Scientist: The target is chorismate mutase from Carboxydothermus.

Target sequence: MLKGIRGAITIERDQPEEVAKATRELLETIFKENNLTVNNVVAVLFTQTKDIVSAYPAKTARELGLKGIPLMSAQEPDVIGGMPRVIRVLLFVDLGADENVKHVYLKGAAKLREDLA

Starting minibinder: GESEFEAFFDQLIDLLEALEPEDQRVFVYGVDYLASVAADGDEEAFQRGAELLERRFPGHREQLASIFDSIAALAPRFTVDEGVSYEEAFYSQ

A model of the two together, with the target as the first chain:
């Protein structure tokens, strides 16, 4: 059975190393919280706000073993009052029918979870 | 304040959860394929893929139509880092 897992994280500065570190932290936290390995992942969609242009989160995902599957990226539009420097992810994962997913919102992105409450 | 992509994620998750397990991979791979051909401006390929998904999931036409509209509207913002072929999306799942 496939399920969708959402995640987001903020970075302090648009630097390639910060994008990579934040993406790794986000994905590894999603894997830990949901008891996943790369073999559970069927497809990945990343988004990033327009103020992140130094690197692609998808590069870090491939380095972590998310390759040979659908992998997409998108740039988010500027929205007045929108949160700056956000990386978002949607993972499609293959899980057991009765398994619940845990969405992961890290650093500044934890405020996005509050808006969903 | 919800981003267009959060709304799109909701559309994808809602339909995914409504599909039978055997249909879910075709849906996910089909979305990736449609995003890819929409980003390339290949309207014929997009229409063919959309028609295949509609035939595959005939009870979900309204949700599919909404997702197809979203893919088309968001297409200029996509980069497909690793895509799937037509055969992978529609015949290998």
């Amino acid at each position: 059975m496939l399920k969708g897992i959402r995640g987001a994280i903020t970075i302090e500065r648009d630097q390639p190393e910060e994008v990579a570190k934040a993406t790794r932290e986000l994905l590894e936290t999603i894997f830990k919280e949901n008891n996943l390995t790369v073999n559970n992942v069927v497809a990945v969609l990343f988004t990033q706000t327009k103020d992140i242009v130094s690197a692609y989160p998808a590069k870090t995902a491939r380095e972590l073993g998310l390759k040979g599957i659908p992998l997409m990226s998108a740039q988010e539009p500027d929205v007045i009052g929108g949160m700056p420097r956000v990386i978002r992810v949607l993972l499609f994962v293959d899980l057991g029918a009765d398994e619940n997913v845990k969405h992961v919102y890290l650093k500044g992105a934890a405020k996005l979870r509050e808006d969903l409450a | 304040g919800e981003s267009e992509f959060e709304a799109f994620f909701d559309q994808l998750i809602d339909l995914l959860e409504a599909l039978e397990p055997e249909d879910q991979r075709v849906f996910v791979y089909g979305v990736d394929y449609l995003a890819s051909v929409a980003a390339d401006g290949d309207e014929e390929a997009f229409q063919r893929g959309a028609e295949l998904l509609e035939r595959r999931f005939p009870g979900h036409r309204e949700q599919l139509a909404s997702i197809f509209d979203s893919i088309a509207a968001l297409a200029p913002r996509f980069t497909v880092d690793e895509g799937v072929s037509y055969e992978e999306a529609f015949y290998s799942q």

All structures and outcomes here are computed predictions, not measurements.

The first variant combines D10Y, R25M and V28L. Binder D10 forms a salt bridge with target R6, binder R25 pairs with target D94 and touches V42, and binder V28 rests on target F92. Is this variant predicted to be the better binder?

Colleague: No, it is predicted to be far worse, with no reliable placement on the target. Removing two salt bridges while enlarging a packed side chain could explain that, but the edits can't be judged separately. The starting design stays.

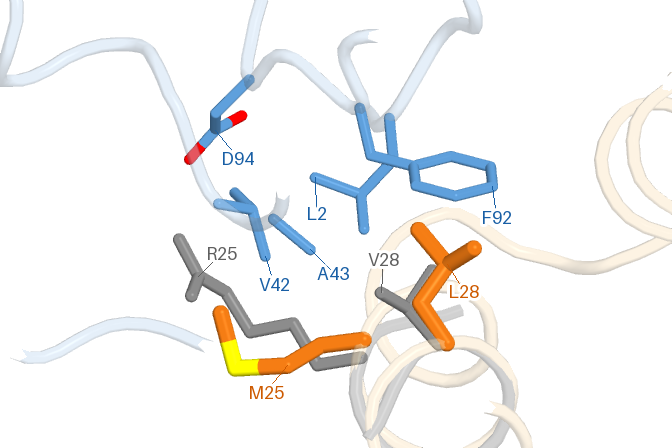
R25M and V28L overlaid on the earlier pose near target V42, F92 and D94, with old side chains gray, new ones orange and target residues blue. Here and below, any dashes link polar atoms that lie close in one sampled model; the discussion ignores those that don't recur across predictions.

Scientist: Next are E6M, I13G and Y29H. Binder E6 pairs with target R6 and R88, binder I13 lies against target G4, R6 and L90, and binder Y29 against target V42 and P70. Any predicted binding penalty?

Colleague: Yes, a large one, and the binding geometry is uncertain. Methionine cannot form salt bridges, and glycine both removes a hydrophobic side chain and tends to loosen a helix. Either could contribute, as could the smaller ring at 29.

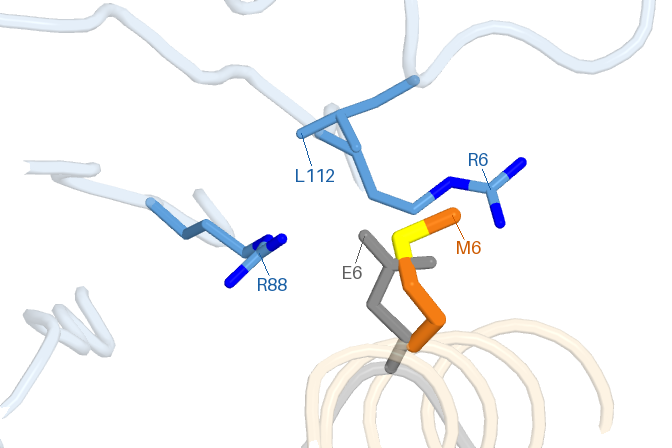
E6M beside target R6, R88 and L112.

Scientist: What about L12F, Q24V and T79V? Binder L12 touches target F92, binder Q24 hydrogen-bonds to the backbone of target L2, and binder T79 makes a backbone hydrogen bond with target S73. Do these edits weaken predicted binding?

Colleague: Yes, greatly, and no dependable pose emerges. Phenylalanine may crowd position 12, and valine at 24 cannot make glutamine's side-chain hydrogen bond, though neither explanation is tested alone.

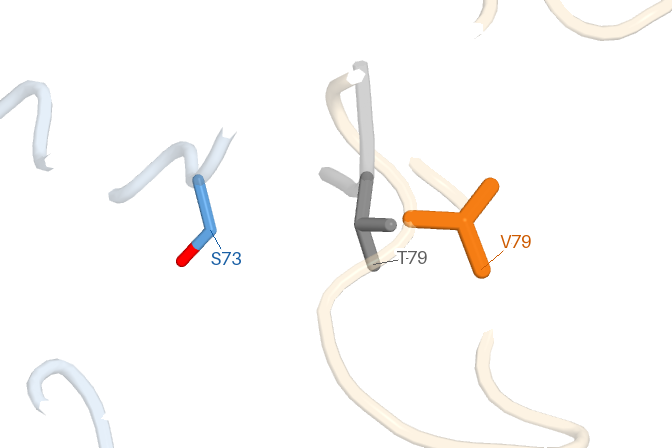
T79V overlaid on the earlier pose beside target S73.

Scientist: Now E6N, Y29F and E82D. Binder E6 again starts on the two target arginines, and Y29 on target V42 and P70. Binder E82 touches target K67 and hydrogen-bonds to the backbone at G68 and L71. Would this count as affinity maturation?

Colleague: No, it erodes predicted affinity. Binder N6 only grazes the arginines, F29 keeps target P70 but loses V42, and binder D82 scarcely reaches the target. Binder D81 gains a salt bridge with target R62 but loses other contacts. Shorter side chains at 6 and 82 may fall short of their partners, although Y29F could share the blame.

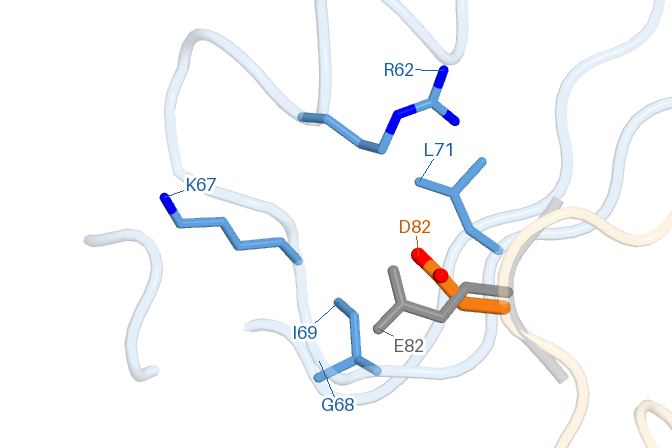
E82D near target K67, G68, I69 and L71.

Scientist: Take A35Q alone. Binder A35, in the second helix, touches target M72. Is this variant predicted to bind better?

Colleague: Yes, and it becomes the best design so far. Binder Q35 still touches target M72, and contacts appear elsewhere: binder E4 with target P77, binder R25 with target L2, and binder R77 with target Q75. The longer side chain may settle the binder slightly differently, but its own contacts don't explain the gain.

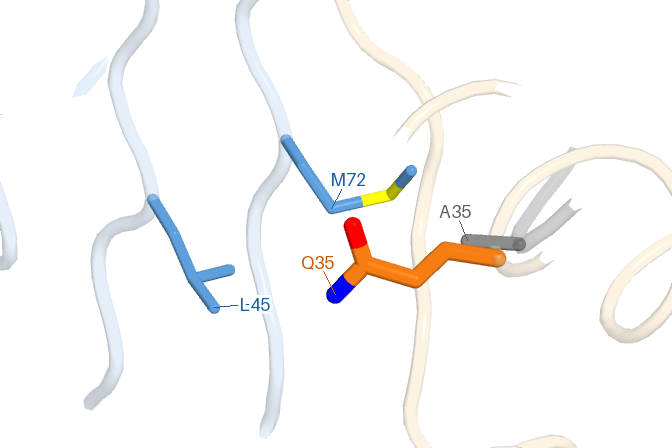
A35Q beside target L45 and M72.

Scientist: With Q35 in place, consider D32T. Binder D32 sits against target P70. Is a binding penalty expected?

Colleague: None, and no bonus either, so D32 stays. Threonine also touches target P70, while gains around the target's 68–70 loop come with losses elsewhere. The negative charge seems dispensable.

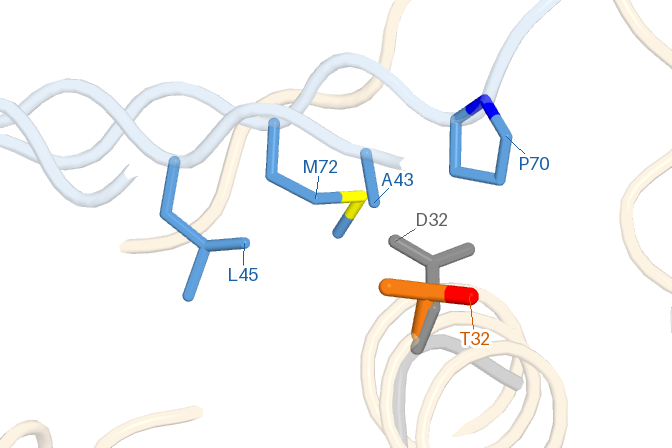
D32T near target A43, L45, P70 and M72.

Scientist: Then come F9M, R77Y and D81E. Binder F9 lies on target L45, V89 and L90. Binder R77 touches target Q75 and P77, with a backbone hydrogen bond to Q75. Binder D81 contacts target A58 and hydrogen-bonds with L71 and S73. Does this make a weaker binder in the prediction?

Colleague: No, a stronger one, and all three edits join Q35 in the best design so far. Binder M9 keeps the old partners and adds target R6. Binder Y77 keeps the backbone bond and the contact with target P77. Binder E81 reaches target R62, adding a salt bridge and a hydrogen bond. Methionine's flexibility and glutamate's extra length plausibly improve the fit, but no single edit can take the credit.

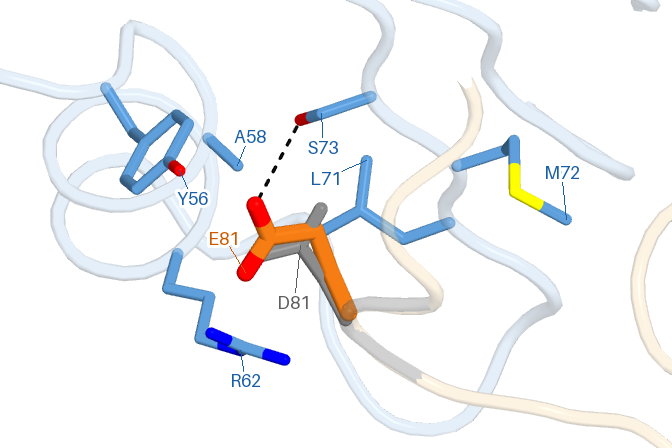
D81E among target A58, R62, L71 and S73.

Scientist: Binder A89, in the last helix, has no stable contact with the target. Would A89N be expected to mature affinity?

Colleague: No, predicted affinity falls. Binder N89 just brushes target P70. Binder Y86 gains contacts, but binder V80 loses target M72, and binder E81 loses target A58 and its backbone bond with L71. Asparagine suits a helix less well than alanine, so it may disturb the neighbouring binder strand indirectly.

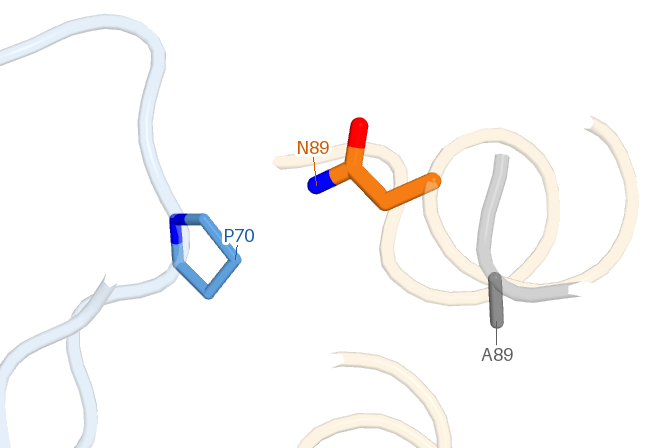
A89N near target P70, with the old binder overlaid on the new pose.

Scientist: T79V returns, this time alone. Binder T79 has that backbone hydrogen bond with target S73. Is the variant predicted to be better?

Colleague: No, it is predicted to be comparable and isn't kept. Valine preserves the bond and packs against target Y56 and S73, while a few contacts elsewhere disappear. Both side chains are beta-branched and suit a strand. This points toward L12F or Q24V in the earlier triple variant, though the background has since changed.

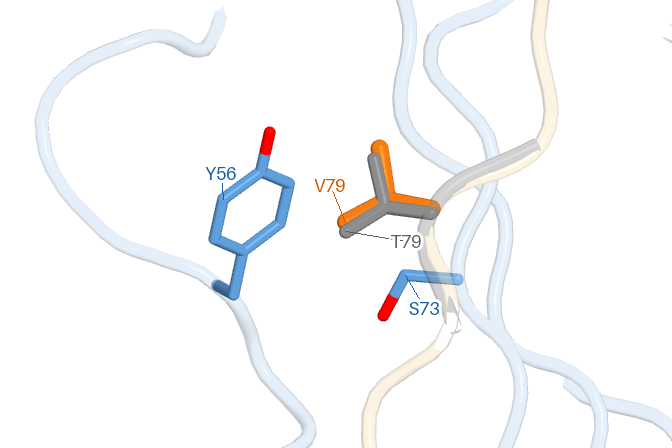
T79V beside target Y56 and S73.

Scientist: How about G1M, E6W and L12I? Binder G1 grazes target V79 and G82, binder E6 pairs with target R88, and binder L12 touches target L90 and F92. Any modelled binding penalty?

Colleague: Yes, a large one. Binder M1 reaches target P77 and V79, and binder W6 spreads over target R6, A8, R88 and Y105, but the salt bridge at 6 is gone. Binder I12 loses target L90. The new contacts may not make up for those losses, though each edit's share is unknown.

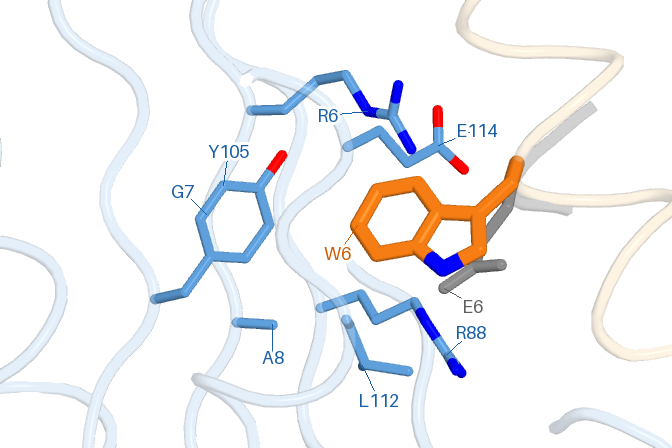
E6W among target R6, A8, R88 and Y105.

Scientist: Binder E2, in the opening loop, only skims target V79. Does E2L weaken predicted binding?

Colleague: No, it is essentially unchanged, and E2 stays. The leucine finds no lasting partner, so its hydrophobic surface probably has nothing to contribute.

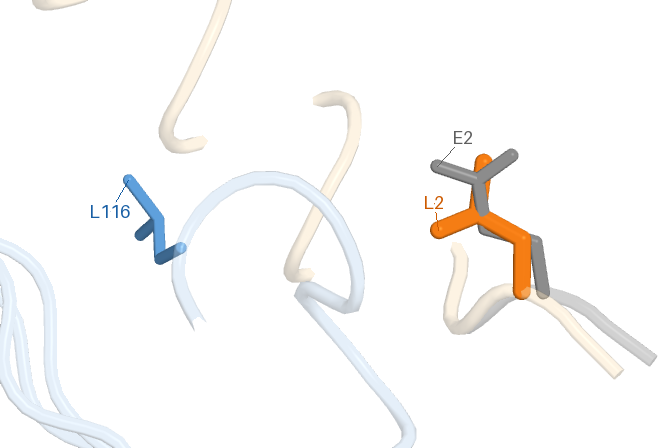
E2L with target L116.

Scientist: Next, L12I, Q24A and E81L. Binder L12 touches target L90 and F92, and binder Q24 bonds to the backbone of target L2. Binder E81 packs against target A58, L71 and S73 and has polar links to R62 and S73. Would this mature affinity in the prediction?

Colleague: No, it sharply erodes predicted affinity. Binder I12 again loses target L90, and binder A24 touches target L2 without the hydrogen bond. Binder L81 keeps target A58 and L71 but loses R62 and S73. Every variant altering 12 or 24 has fared much worse, suggesting that shape and hydrogen bonding matter there, but always alongside other edits.

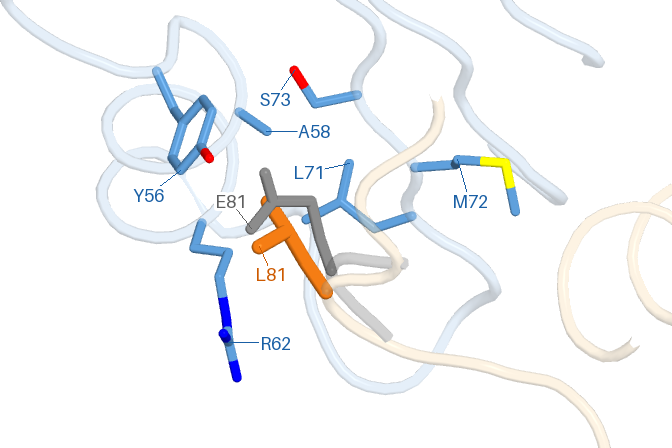
E81L among target A58, R62, L71 and S73.

Scientist: Binder Y86, in the last helix, makes no consistent target contact. Is the Y86F variant predicted to be the better binder?

Colleague: No, it is predicted to be about equal, so Y86 remains. Phenylalanine makes no consistent contact either, and the hydroxyl appears unimportant.

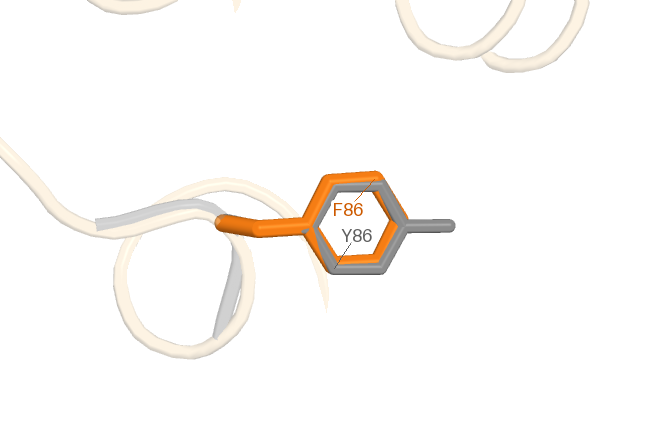
Y86F, with no target residue close enough to draw.

Scientist: Now E81M alone, replacing the binder glutamate that pairs with target R62 and hydrogen-bonds to S73. Any predicted penalty?

Colleague: None, and no bonus, so E81 stays. Methionine loses the salt bridge and the bond to target S73. It keeps its backbone hydrogen bonds with target R62 and L71, packs against A58, L71 and S73, and adds Y56. The charge is evidently replaceable. A long, unbranched side chain may be what fits, which would also agree with the fewer contacts made by leucine.

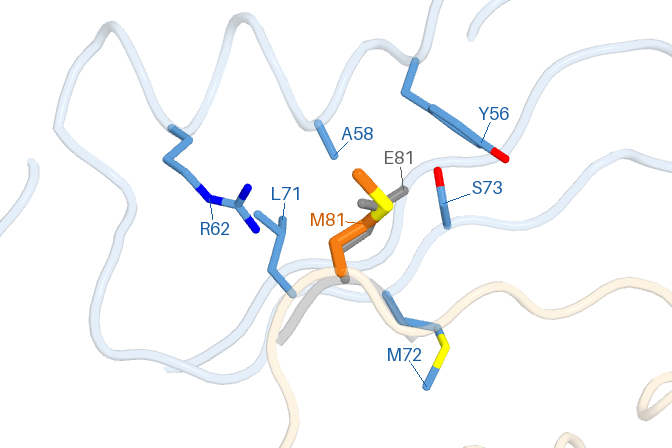
E81M among target Y56, A58, R62 and S73.

Scientist: Binder D32 still touches only target P70. Does D32F make a weaker binder in the prediction?

Colleague: No, predicted binding stays level, and the edit isn't kept. The ring reaches target A43, V44, L45, P70, M72 and F92, but binder E82 loses its hold on target G68 and I69. The new packing may be offset by that loss. Aspartate, threonine and phenylalanine all fare alike here, so more contact need not mean a better design.

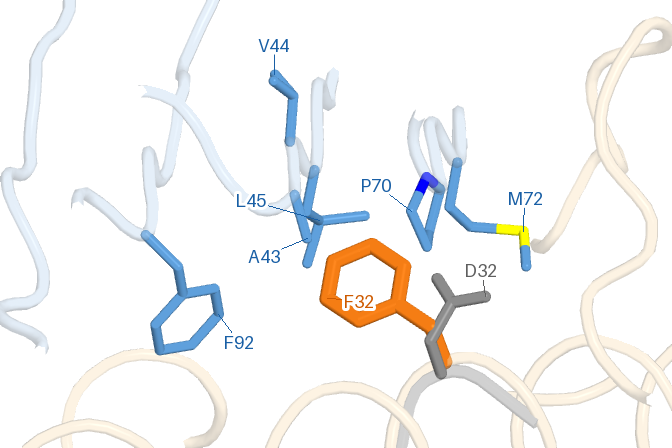
D32F among target A43, L45, P70, M72 and F92.

Scientist: Binder M9 lies against target R6, L45, V89 and L90. Would M9Y be expected to mature affinity?

Colleague: No, it lowers predicted affinity, so M9 stays. Tyrosine keeps those partners and even hydrogen-bonds to the backbone of target L45, while binder F78 loses target A74. A rigid ring with a hydroxyl may fit this largely hydrophobic spot less comfortably than methionine, and one hydrogen bond may not repay the cost of burying a polar group.

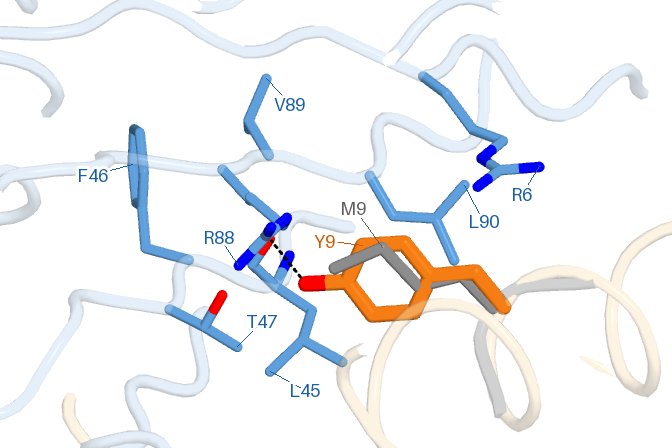
M9Y among target R6, L45, V89 and L90.

Scientist: Binder F5, in the first helix, packs against target T47, A74, E76 and P77. Is F5Y predicted to be better?

Colleague: No, it is predicted to be worse. Tyrosine touches the same residues, so the contacts don't explain the drop. Its hydroxyl gains no hydrogen bond with the target and may simply be costly to bury.

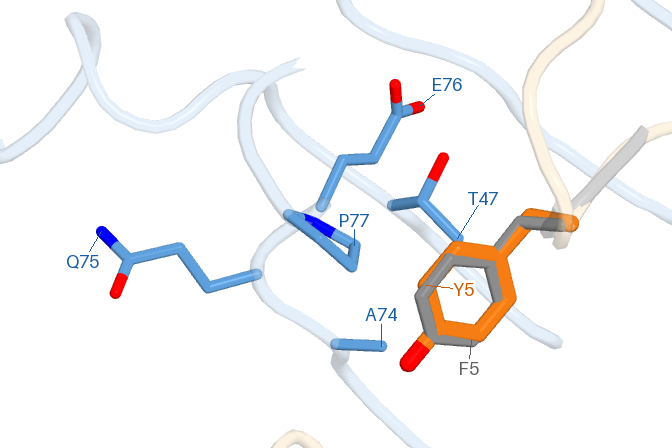
F5Y among target T47, A74, E76 and P77.

Scientist: Which design comes out best overall?

Colleague: The one carrying F9M, A35Q, R77Y and D81E. It is predicted to bind far better than the start, with a confidently modelled interface.

Final sequence: GESEFEAFMDQLIDLLEALEPEDQRVFVYGVDYLQSVAADGDEEAFQRGAELLERRFPGHREQLASIFDSIAALAPYFTVEEGVSYEEAFYSQ

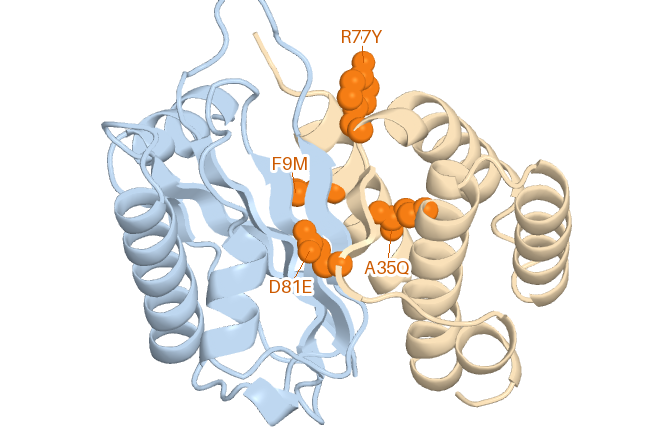
The final complex, with the target pale blue, the binder pale orange and side chains that differ from the start as orange spheres.

Scientist: So what does this target want from a binder?

Colleague: The predictions favor hydrophobic helix faces on the target's strands. Binder F5, F8, M9, L12, I13, L16 and V28 cover a surface including target L45, T47, L90 and F92, and binder Y29 meets target V42 and P70. Phenylalanine at 5 and methionine at 9 are preferred to tyrosine.

Around that core, the best design pairs binder E6 with target R88, binder D10 with target R6, and binder R25 with target D94, while binder Q24 bonds to the backbone of target L2. Keeping these, and leucine at 12, looks prudent, although that evidence comes from combined edits.

Binder residues 77 to 82 run along target L71 to Q75, making backbone hydrogen bonds. There, threonine or valine suits 79, and long glutamate or methionine suits 81. Glutamine is favored at 35, despite making no steady contact in the final model, while positions 2, 32 and 86 tolerate the edits tried.

The predictions argue against adding hydroxyls to the core, removing several polar anchors at once, and placing asparagine at 89, where the binder's own strand may be unsettled.